Student: A glutamine sits in a short loop between two helices, in the middle of the binding site on a DprA winged helix domain-containing protein from Solirubrobacterales. How does this antibody Fv meet it?

The target is: MSHSPSGRPAAALARPGVADLHVQRRRRVDTVVAALRGRDGRRMTGRELAACLQVPESEVRALLGLARAAGDVSVMGATPAGDLLYVATAVAPPLRTAS

The starting design is: VH: QVQLVQSGAEVKKPGSSVKVSCKASGGTSPIKVFGWVRQAPGQGLEWVGSVNTILELPNYARKFQGRVTITADKSSNIAYMELTSLRFEDTAVYYCARLKYHQSPDSPENDSYSIDVWGQGTTVTVSS VL: QSALTQPPSASGSPGQSVTISCTGTYNDVGRYNGVSWYQQHAGKVPKLMIFEVSKRPSGVPDRFSGSKSGNTASLTVSGLQAEDEADYYCSSDIAGTVPAVFGGGTKLTVL

Co-folded model of the target and the binder:
């Protein structure tokens, strides 16, 4: 839904506050992790993810670094050219609900 | 096939704001990157900014930093450009664009965007 | 960012070749291959003619070609035709991490 109210920036400034920057970065990290999960366990390079997301590879590499440090992705091999292959870390299945 | 259809012309007073919309249709998938380019009367093309709709990641030309906000609604495939504190020199045609990202086989430094689809343009006139 | 410099005008006769230059710096044109060229007929929206220095999108005739040497990118229009009369803009970016900048435009006249 929404992030904590404590991160809301002032309306008069075009720049987000520090808490808002943290929330935005986390959402972008979560988006990259979700893109890997949408591949159903398929391994992807950072460059393949950059093409998929239509962003510069440097942005994806930064987000993958954060995701890896948080344990949300892992490296599962490399291409013959030495490019790292990423996969989303397994997430415990959610409880099955009737909804 | 993809068509970008923009909102109608606007006449605004100095110091006010304008919000231009751009709806994409006719494609097989949602647009990932929207851009905005303006052209003042008798002048050349000028980059305003872009938004990656997946990461919600904007990129603004330095000239417009602090006055422009570019957003998109992924579900409706609509992008918006809002320009505040309007001046007479903001009088221009504002084009919506689809940006296509190209990965170079040589090096990531040589990757780039190009504009492969243009909207019809929205005339914004700032007058007192 | 530095401005990209184009000649304000260029001309040629039908059947000839015309080259339009786009000069920047090492850090916007020389080092990177993010150069594009756009054609704009009077009263029309721009159209992509060349991207990544020298690549043509589908539907652009092969008489339009692009190249780069040092800090100058070039658009060459060979076999010049009356419909080539238009304004031409170069642009460059740095892997999408720096906003694109446009050249000032070149009015091409077919004599």

Tutor: That is Q54, and all three heavy-chain CDR loops reach it. Every structure and binding effect here is computed, not measured. H: and L: mark the antibody's heavy and light chains, target residues have no prefix, and numbering is sequential along each chain.

Student: In CDR-H2, H:E56 forms a salt bridge with R27 and a backbone hydrogen bond to R28, while H:L57 lies against R28 and E59. In CDR-H3, the H:S104 backbone bonds to R47. What do H:E56W, H:L57A and H:S104T do?

Tutor: They are computed to be unfavorable, so the start remains the reference, our best design so far. Tryptophan rests on Q24 and R27, alanine only grazes R28, and both backbone bonds persist. Losing the salt bridge, the leucine's packing and a bond from H:N52 to L53 probably outweighs the new contact.

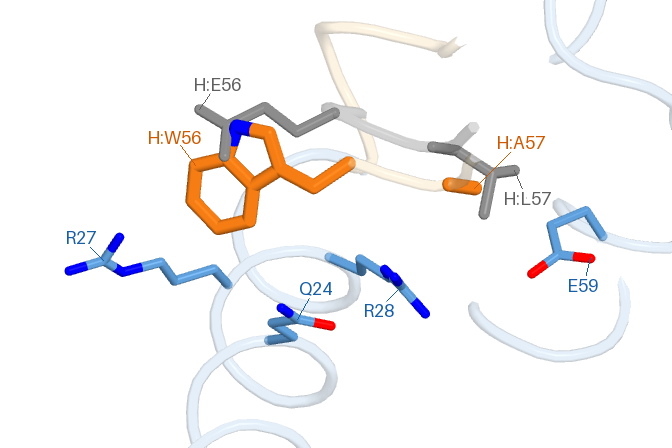
H:E56W and H:L57A beside Q24, R27, R28 and E59, with old side chains gray, new ones orange and target residues blue. Only one of the repeated predictions is pictured each time, with dashes for its possible hydrogen bonds; only those that persist from model to model count as bonds in the text.

Student: What about H:E56G, H:Y101F and L:D93N? H:Y101, in CDR-H3, covers Q54, V55 and P56 and bonds to Q54 through its backbone. L:D93 has no lasting contact.

Tutor: The result is computed to be neutral, and the reference stays. Glycine keeps the R28 bond, phenylalanine touches A51 and Q54 without the backbone bond, and H:K32 loses its bond to C52. The R27 salt bridge appears dispensable in this combination.

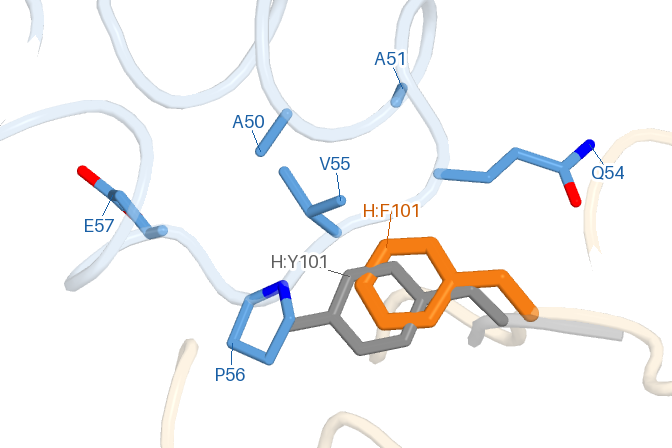
H:Y101F with A51, Q54, V55 and P56.

Student: Suppose H:Y101F comes with H:N52Y, H:Q103N and H:S104L. H:N52 bonds to the L53 and Q54 backbone and touches V55; H:Q103 bonds to the R47 backbone and contacts R47 and A51.

Tutor: That set is computed to be unfavorable, with no reliable placement on the target. Tyrosine may crowd the loop, or the shorter asparagine may fall short of R47.

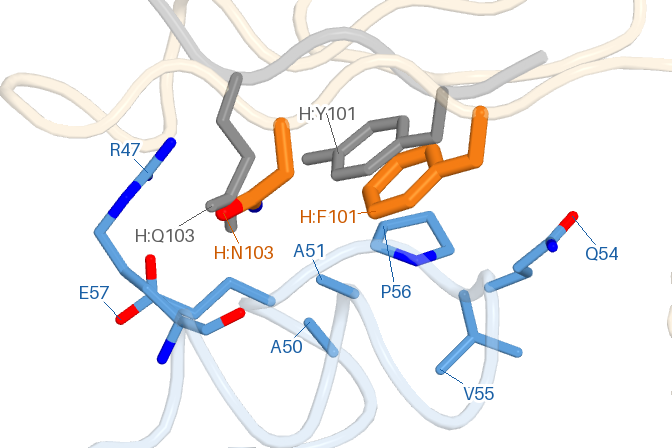
H:Y101F and H:Q103N with R47, A51 and Q54.

Student: And H:L57I, H:Y101L and L:V98R? The heavy positions face R28, E59 and the Q54 loop, while L:V98 in CDR-L3 has no stable partner.

Tutor: This design is computed to be favorable and becomes the reference. Isoleucine retains R28 and E59, leucine keeps the Q54 packing and bond, and H:V33 now meets Q54. The arginine makes no steady contact. A closer fit around Q54 is plausible, but no mutation is isolated.

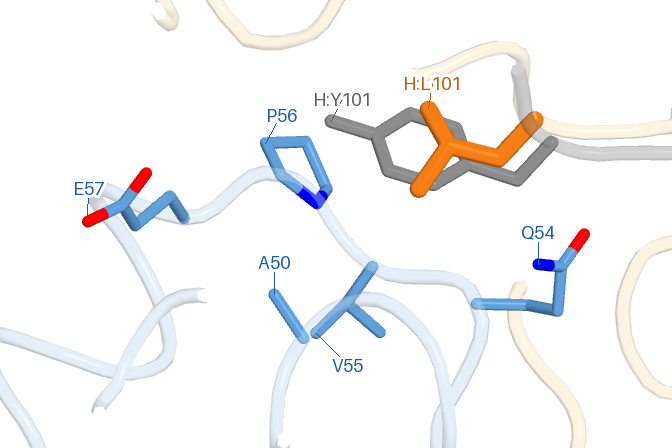
H:Y101L beside Q54, V55 and P56.

Student: H:D111 pairs with R47, though near the like-charged E57. H:Y113 bonds to the Q54 backbone, and L:A95 brushes P56. How do H:D111K, H:Y113F and L:A95G fare?

Tutor: They are computed to be strongly unfavorable, and the complex is uncertain. Lysine could repel R47, and phenylalanine lacks tyrosine's hydrogen-bonding hydroxyl. Either might be responsible.

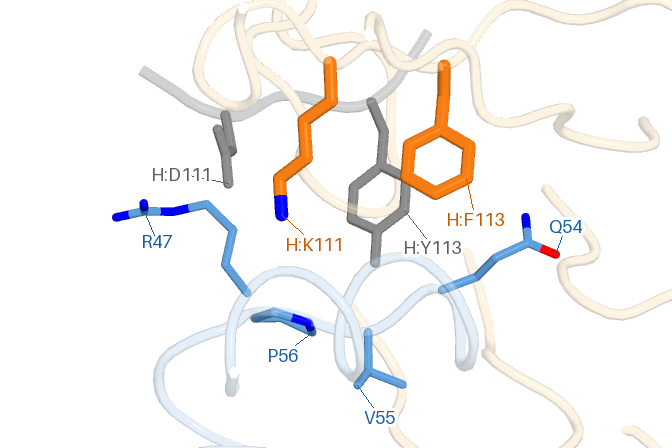
H:Y113F and H:D111K with R47, Q54 and P56.

Student: What if L:A95V alone enlarges that alanine beside P56?

Tutor: It is computed to make little difference and is not kept. Valine finds no stable contact, although H:K32 gains one with L53. The alanine's glancing touch probably contributes little here.

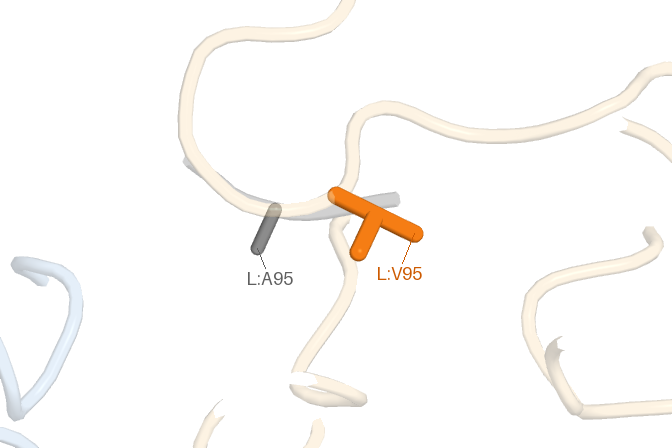
L:A95V, with the old binder laid onto the new pose and no target residue near enough to draw.

Student: H:L55 nestles among R28, T31, V55 and L63, its backbone bonded to R28. What happens with H:L55A, plus H:L101E at Q54, H:D111T at R47 and L:G96F at the edge of P56?

Tutor: Together they are computed to be strongly unfavorable. No dependable pose emerges, so I can only suspect the loss of two hydrophobic side chains and a salt bridge.

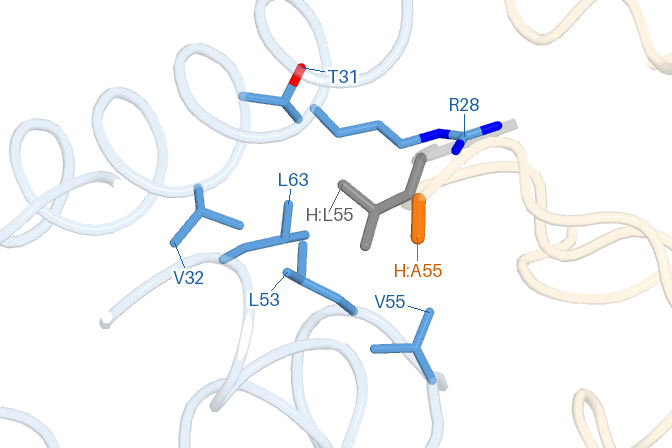
H:L55A laid onto the earlier design's pose, with R28, T31, V55 and L63.

Student: How about H:L55N in that same patch, with H:L99A and L:G96K? H:L99 only skims Q54, as L:G96 does P56.

Tutor: This too is computed to be strongly unfavorable, without a trustworthy complex. Polar asparagine may suit the largely hydrophobic patch poorly, though the other mutations could share the blame.

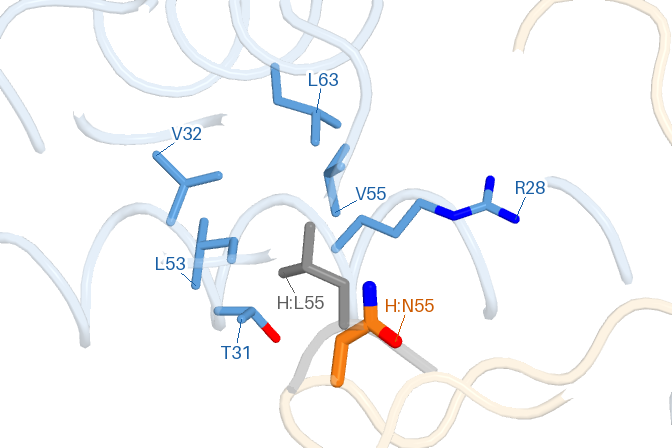
H:L55N among R28, T31, V55 and L63.

Student: H:I54 lightly touches T31 and L53, while H:I31 and L:I94 lack steady contacts. What comes of H:I31V, H:I54L and L:I94R?

Tutor: The combination is computed to be favorable, and all three carry forward. H:L54 settles against L53. Leucine branches farther from the backbone than isoleucine, which may improve the fit. The other two still lack partners, so contacts cannot explain any part they play.

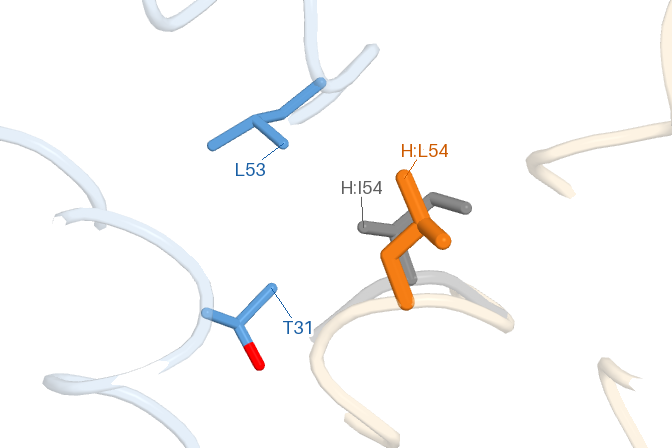
H:I54L next to T31 and L53.

Student: Consider H:N52H, H:L99Y, L:D93S and L:P99S. The asparagine holds the L53 and Q54 backbone, H:L99 grazes Q54, and neither light-chain residue engages the target.

Tutor: These are computed to be favorable, giving a new reference with a shifted pose. Histidine keeps the L53 bond and V55 contact but drops the Q54 bond; the other three add no contacts. H:L101 and H:D111 gain P56, H:L54 moves from L53 to T31, H:V33 eases off Q54, and H:L55 loses its R28 bond. The benefit may lie in the overall reseating.

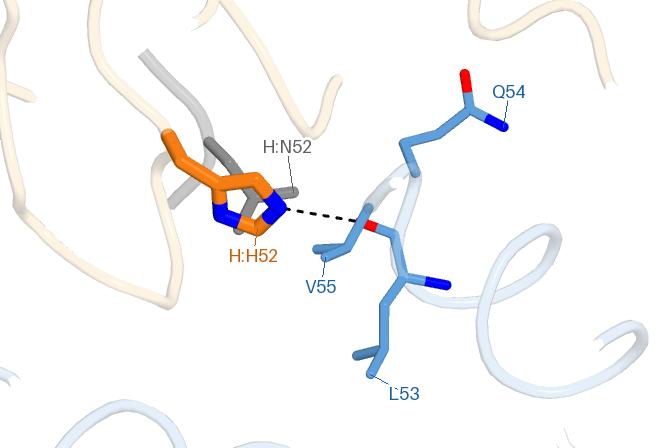
H:N52H with L53, Q54 and V55.

Student: Now H:L55 contacts R28 and T31, H:Q103 holds R47 and A51, and H:Y113 bonds to Q54 and touches P56. What of H:L55G, H:Q103I and H:Y113S?

Tutor: That design is computed to be strongly unfavorable, and its pose is unresolved. It probably strips packing and hydrogen bonds from three places at once.

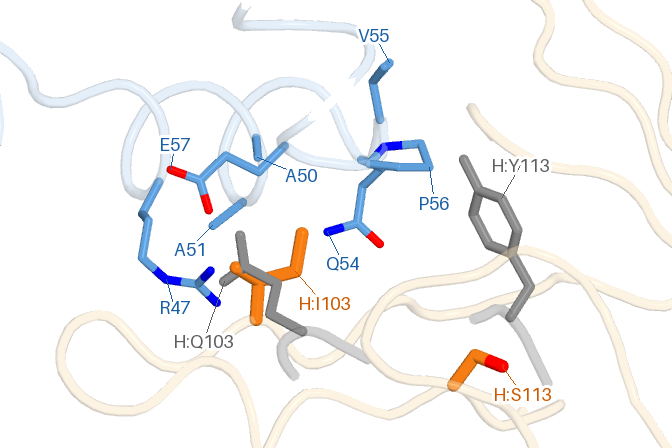
H:Q103I and H:Y113S with R47, A51, Q54 and P56.

Student: H:V33 in CDR-H1 scarcely reaches Q54. Does H:V33T matter?

Tutor: On its own it is computed to be unfavorable. Threonine also just grazes Q54, while the pose shifts and H:E56 regains packing and a salt bridge with R27. Those contacts do not explain the decline.

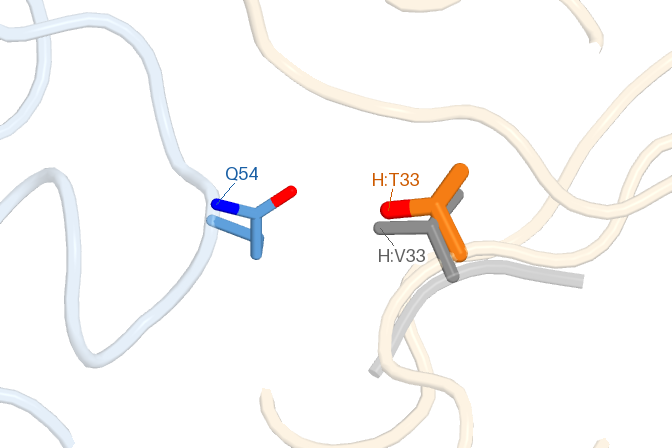
H:V33T beside Q54.

Student: What about H:L55M, at R28 and T31, with the reversions H:H52N, H:L101Y and L:R98V? In the reference, H:H52 holds L53 and V55, H:L101 meets Q54 and P56, and L:R98 now forms a salt bridge with E59.

Tutor: The effect is computed to be strongly unfavorable. In a shifted pose, asparagine recovers the Q54 bond, methionine adds L53, V55 and a backbone bond to R28, and H:E56 pairs with R27. But tyrosine lies on A50, A51 and Q54 without its backbone bond, the E59 bridge disappears, and H:D111 leaves P56 and the E57 backbone. Those losses may outweigh the gains.

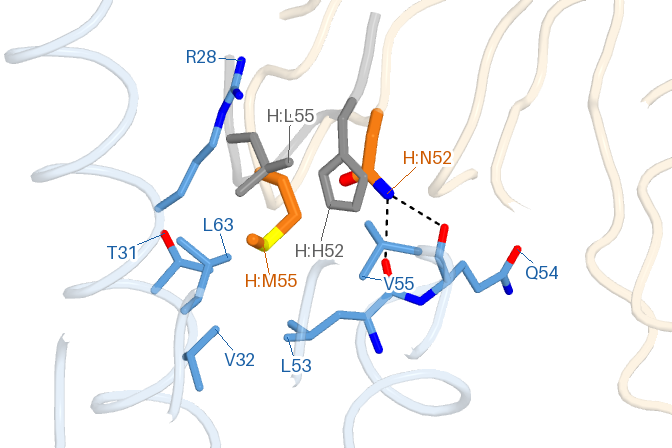
H:L55M and H:H52N with R28, T31, L53, Q54 and V55.

Student: And H:L55Y alone, replacing the leucine against R28 and T31?

Tutor: This mutation is computed to be favorable and joins the reference. Tyrosine keeps both contacts, adds V55 and hydrogen-bonds to E59. As the pose shifts, the H:E56 backbone bonds to R27 and H:Y113 leans on Q54. The ring likely fills the patch while its hydroxyl reaches the acidic rim.

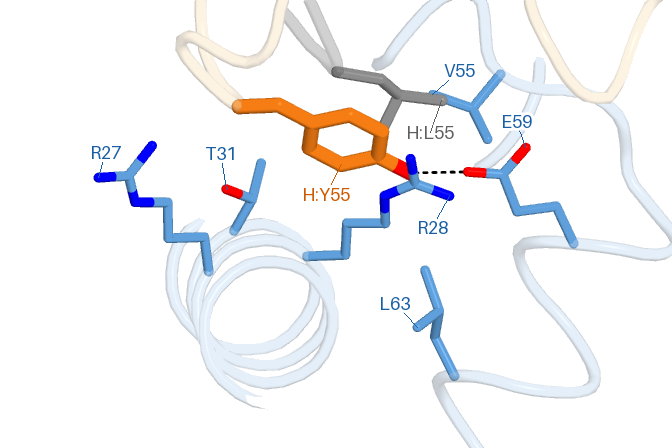
H:L55Y among R28, T31, V55 and E59.

Student: H:K32 bonds to the C52 backbone and lies along L53 and Q54. H:I57 contacts Q24, R27 and R28, and L:A100 has no stable partner. How do H:K32I, H:I57K and L:A100V compare?

Tutor: They are computed to be unfavorable. H:I32 keeps the packing but loses the bond, H:K57 touches only Q24, H:E56 loses its R27 bond, and L:V100 stays unengaged. Lysine probably suits the helix end at C52, where backbone carbonyls tend to be exposed, better than a spot beside two arginines.

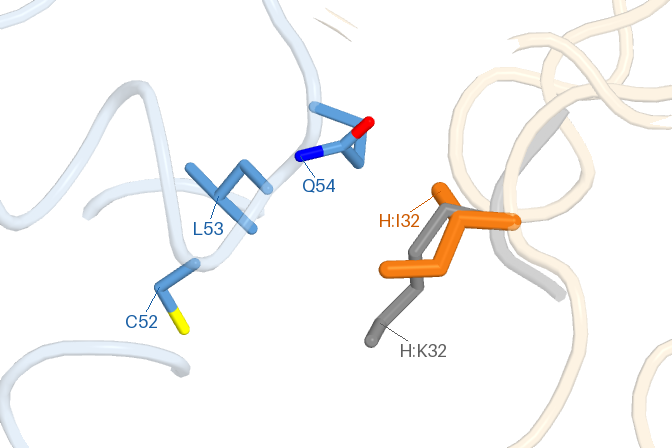
H:K32I with C52, L53 and Q54.

Student: Which design is best overall?

Tutor: The one that adds H:L55Y, computed to be far more favorable than the start, with a confidently predicted interface. It also carries H:I31V, H:N52H, H:I54L, H:L57I, H:L99Y, H:Y101L, L:D93S, L:I94R, L:V98R and L:P99S.

Its sequence is: VH: QVQLVQSGAEVKKPGSSVKVSCKASGGTSPVKVFGWVRQAPGQGLEWVGSVHTLYEIPNYARKFQGRVTITADKSSNIAYMELTSLRFEDTAVYYCARYKLHQSPDSPENDSYSIDVWGQGTTVTVSS VL: QSALTQPPSASGSPGQSVTISCTGTYNDVGRYNGVSWYQQHAGKVPKLMIFEVSKRPSGVPDRFSGSKSGNTASLTVSGLQAEDEADYYCSSSRAGTRSAVFGGGTKLTVL

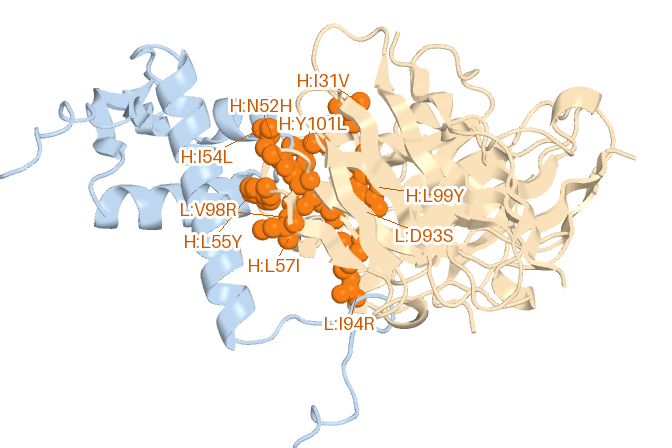
The final complex, with the target pale blue, the binder pale orange and side chains that differ from the start as orange spheres.

Student: So what does this target want from a binder?

Tutor: The predictions favor side chains that hydrogen-bond to its backbone: H:K32, H:H52 and H:Y113 along C52 to Q54, H:Q103 at R47, and H:D111 at E57. Around them they favor aliphatic packing, with H:L101 over Q54 to P56, H:L54 on T31 and H:I57 along Q24, R27 and R28. H:Y55 has the clearest individual support, offering a ring for packing and a hydroxyl for E59, which also pairs with the positive L:R98. Framework residues add contacts with A12 to A14.

They disfavor threonine at H:33. Less certainly, since those mutations come in groups, they argue against small residues at H:55, lysine at H:57 or H:111, and removing the hydrogen-bonding groups at H:32, H:103 or H:113.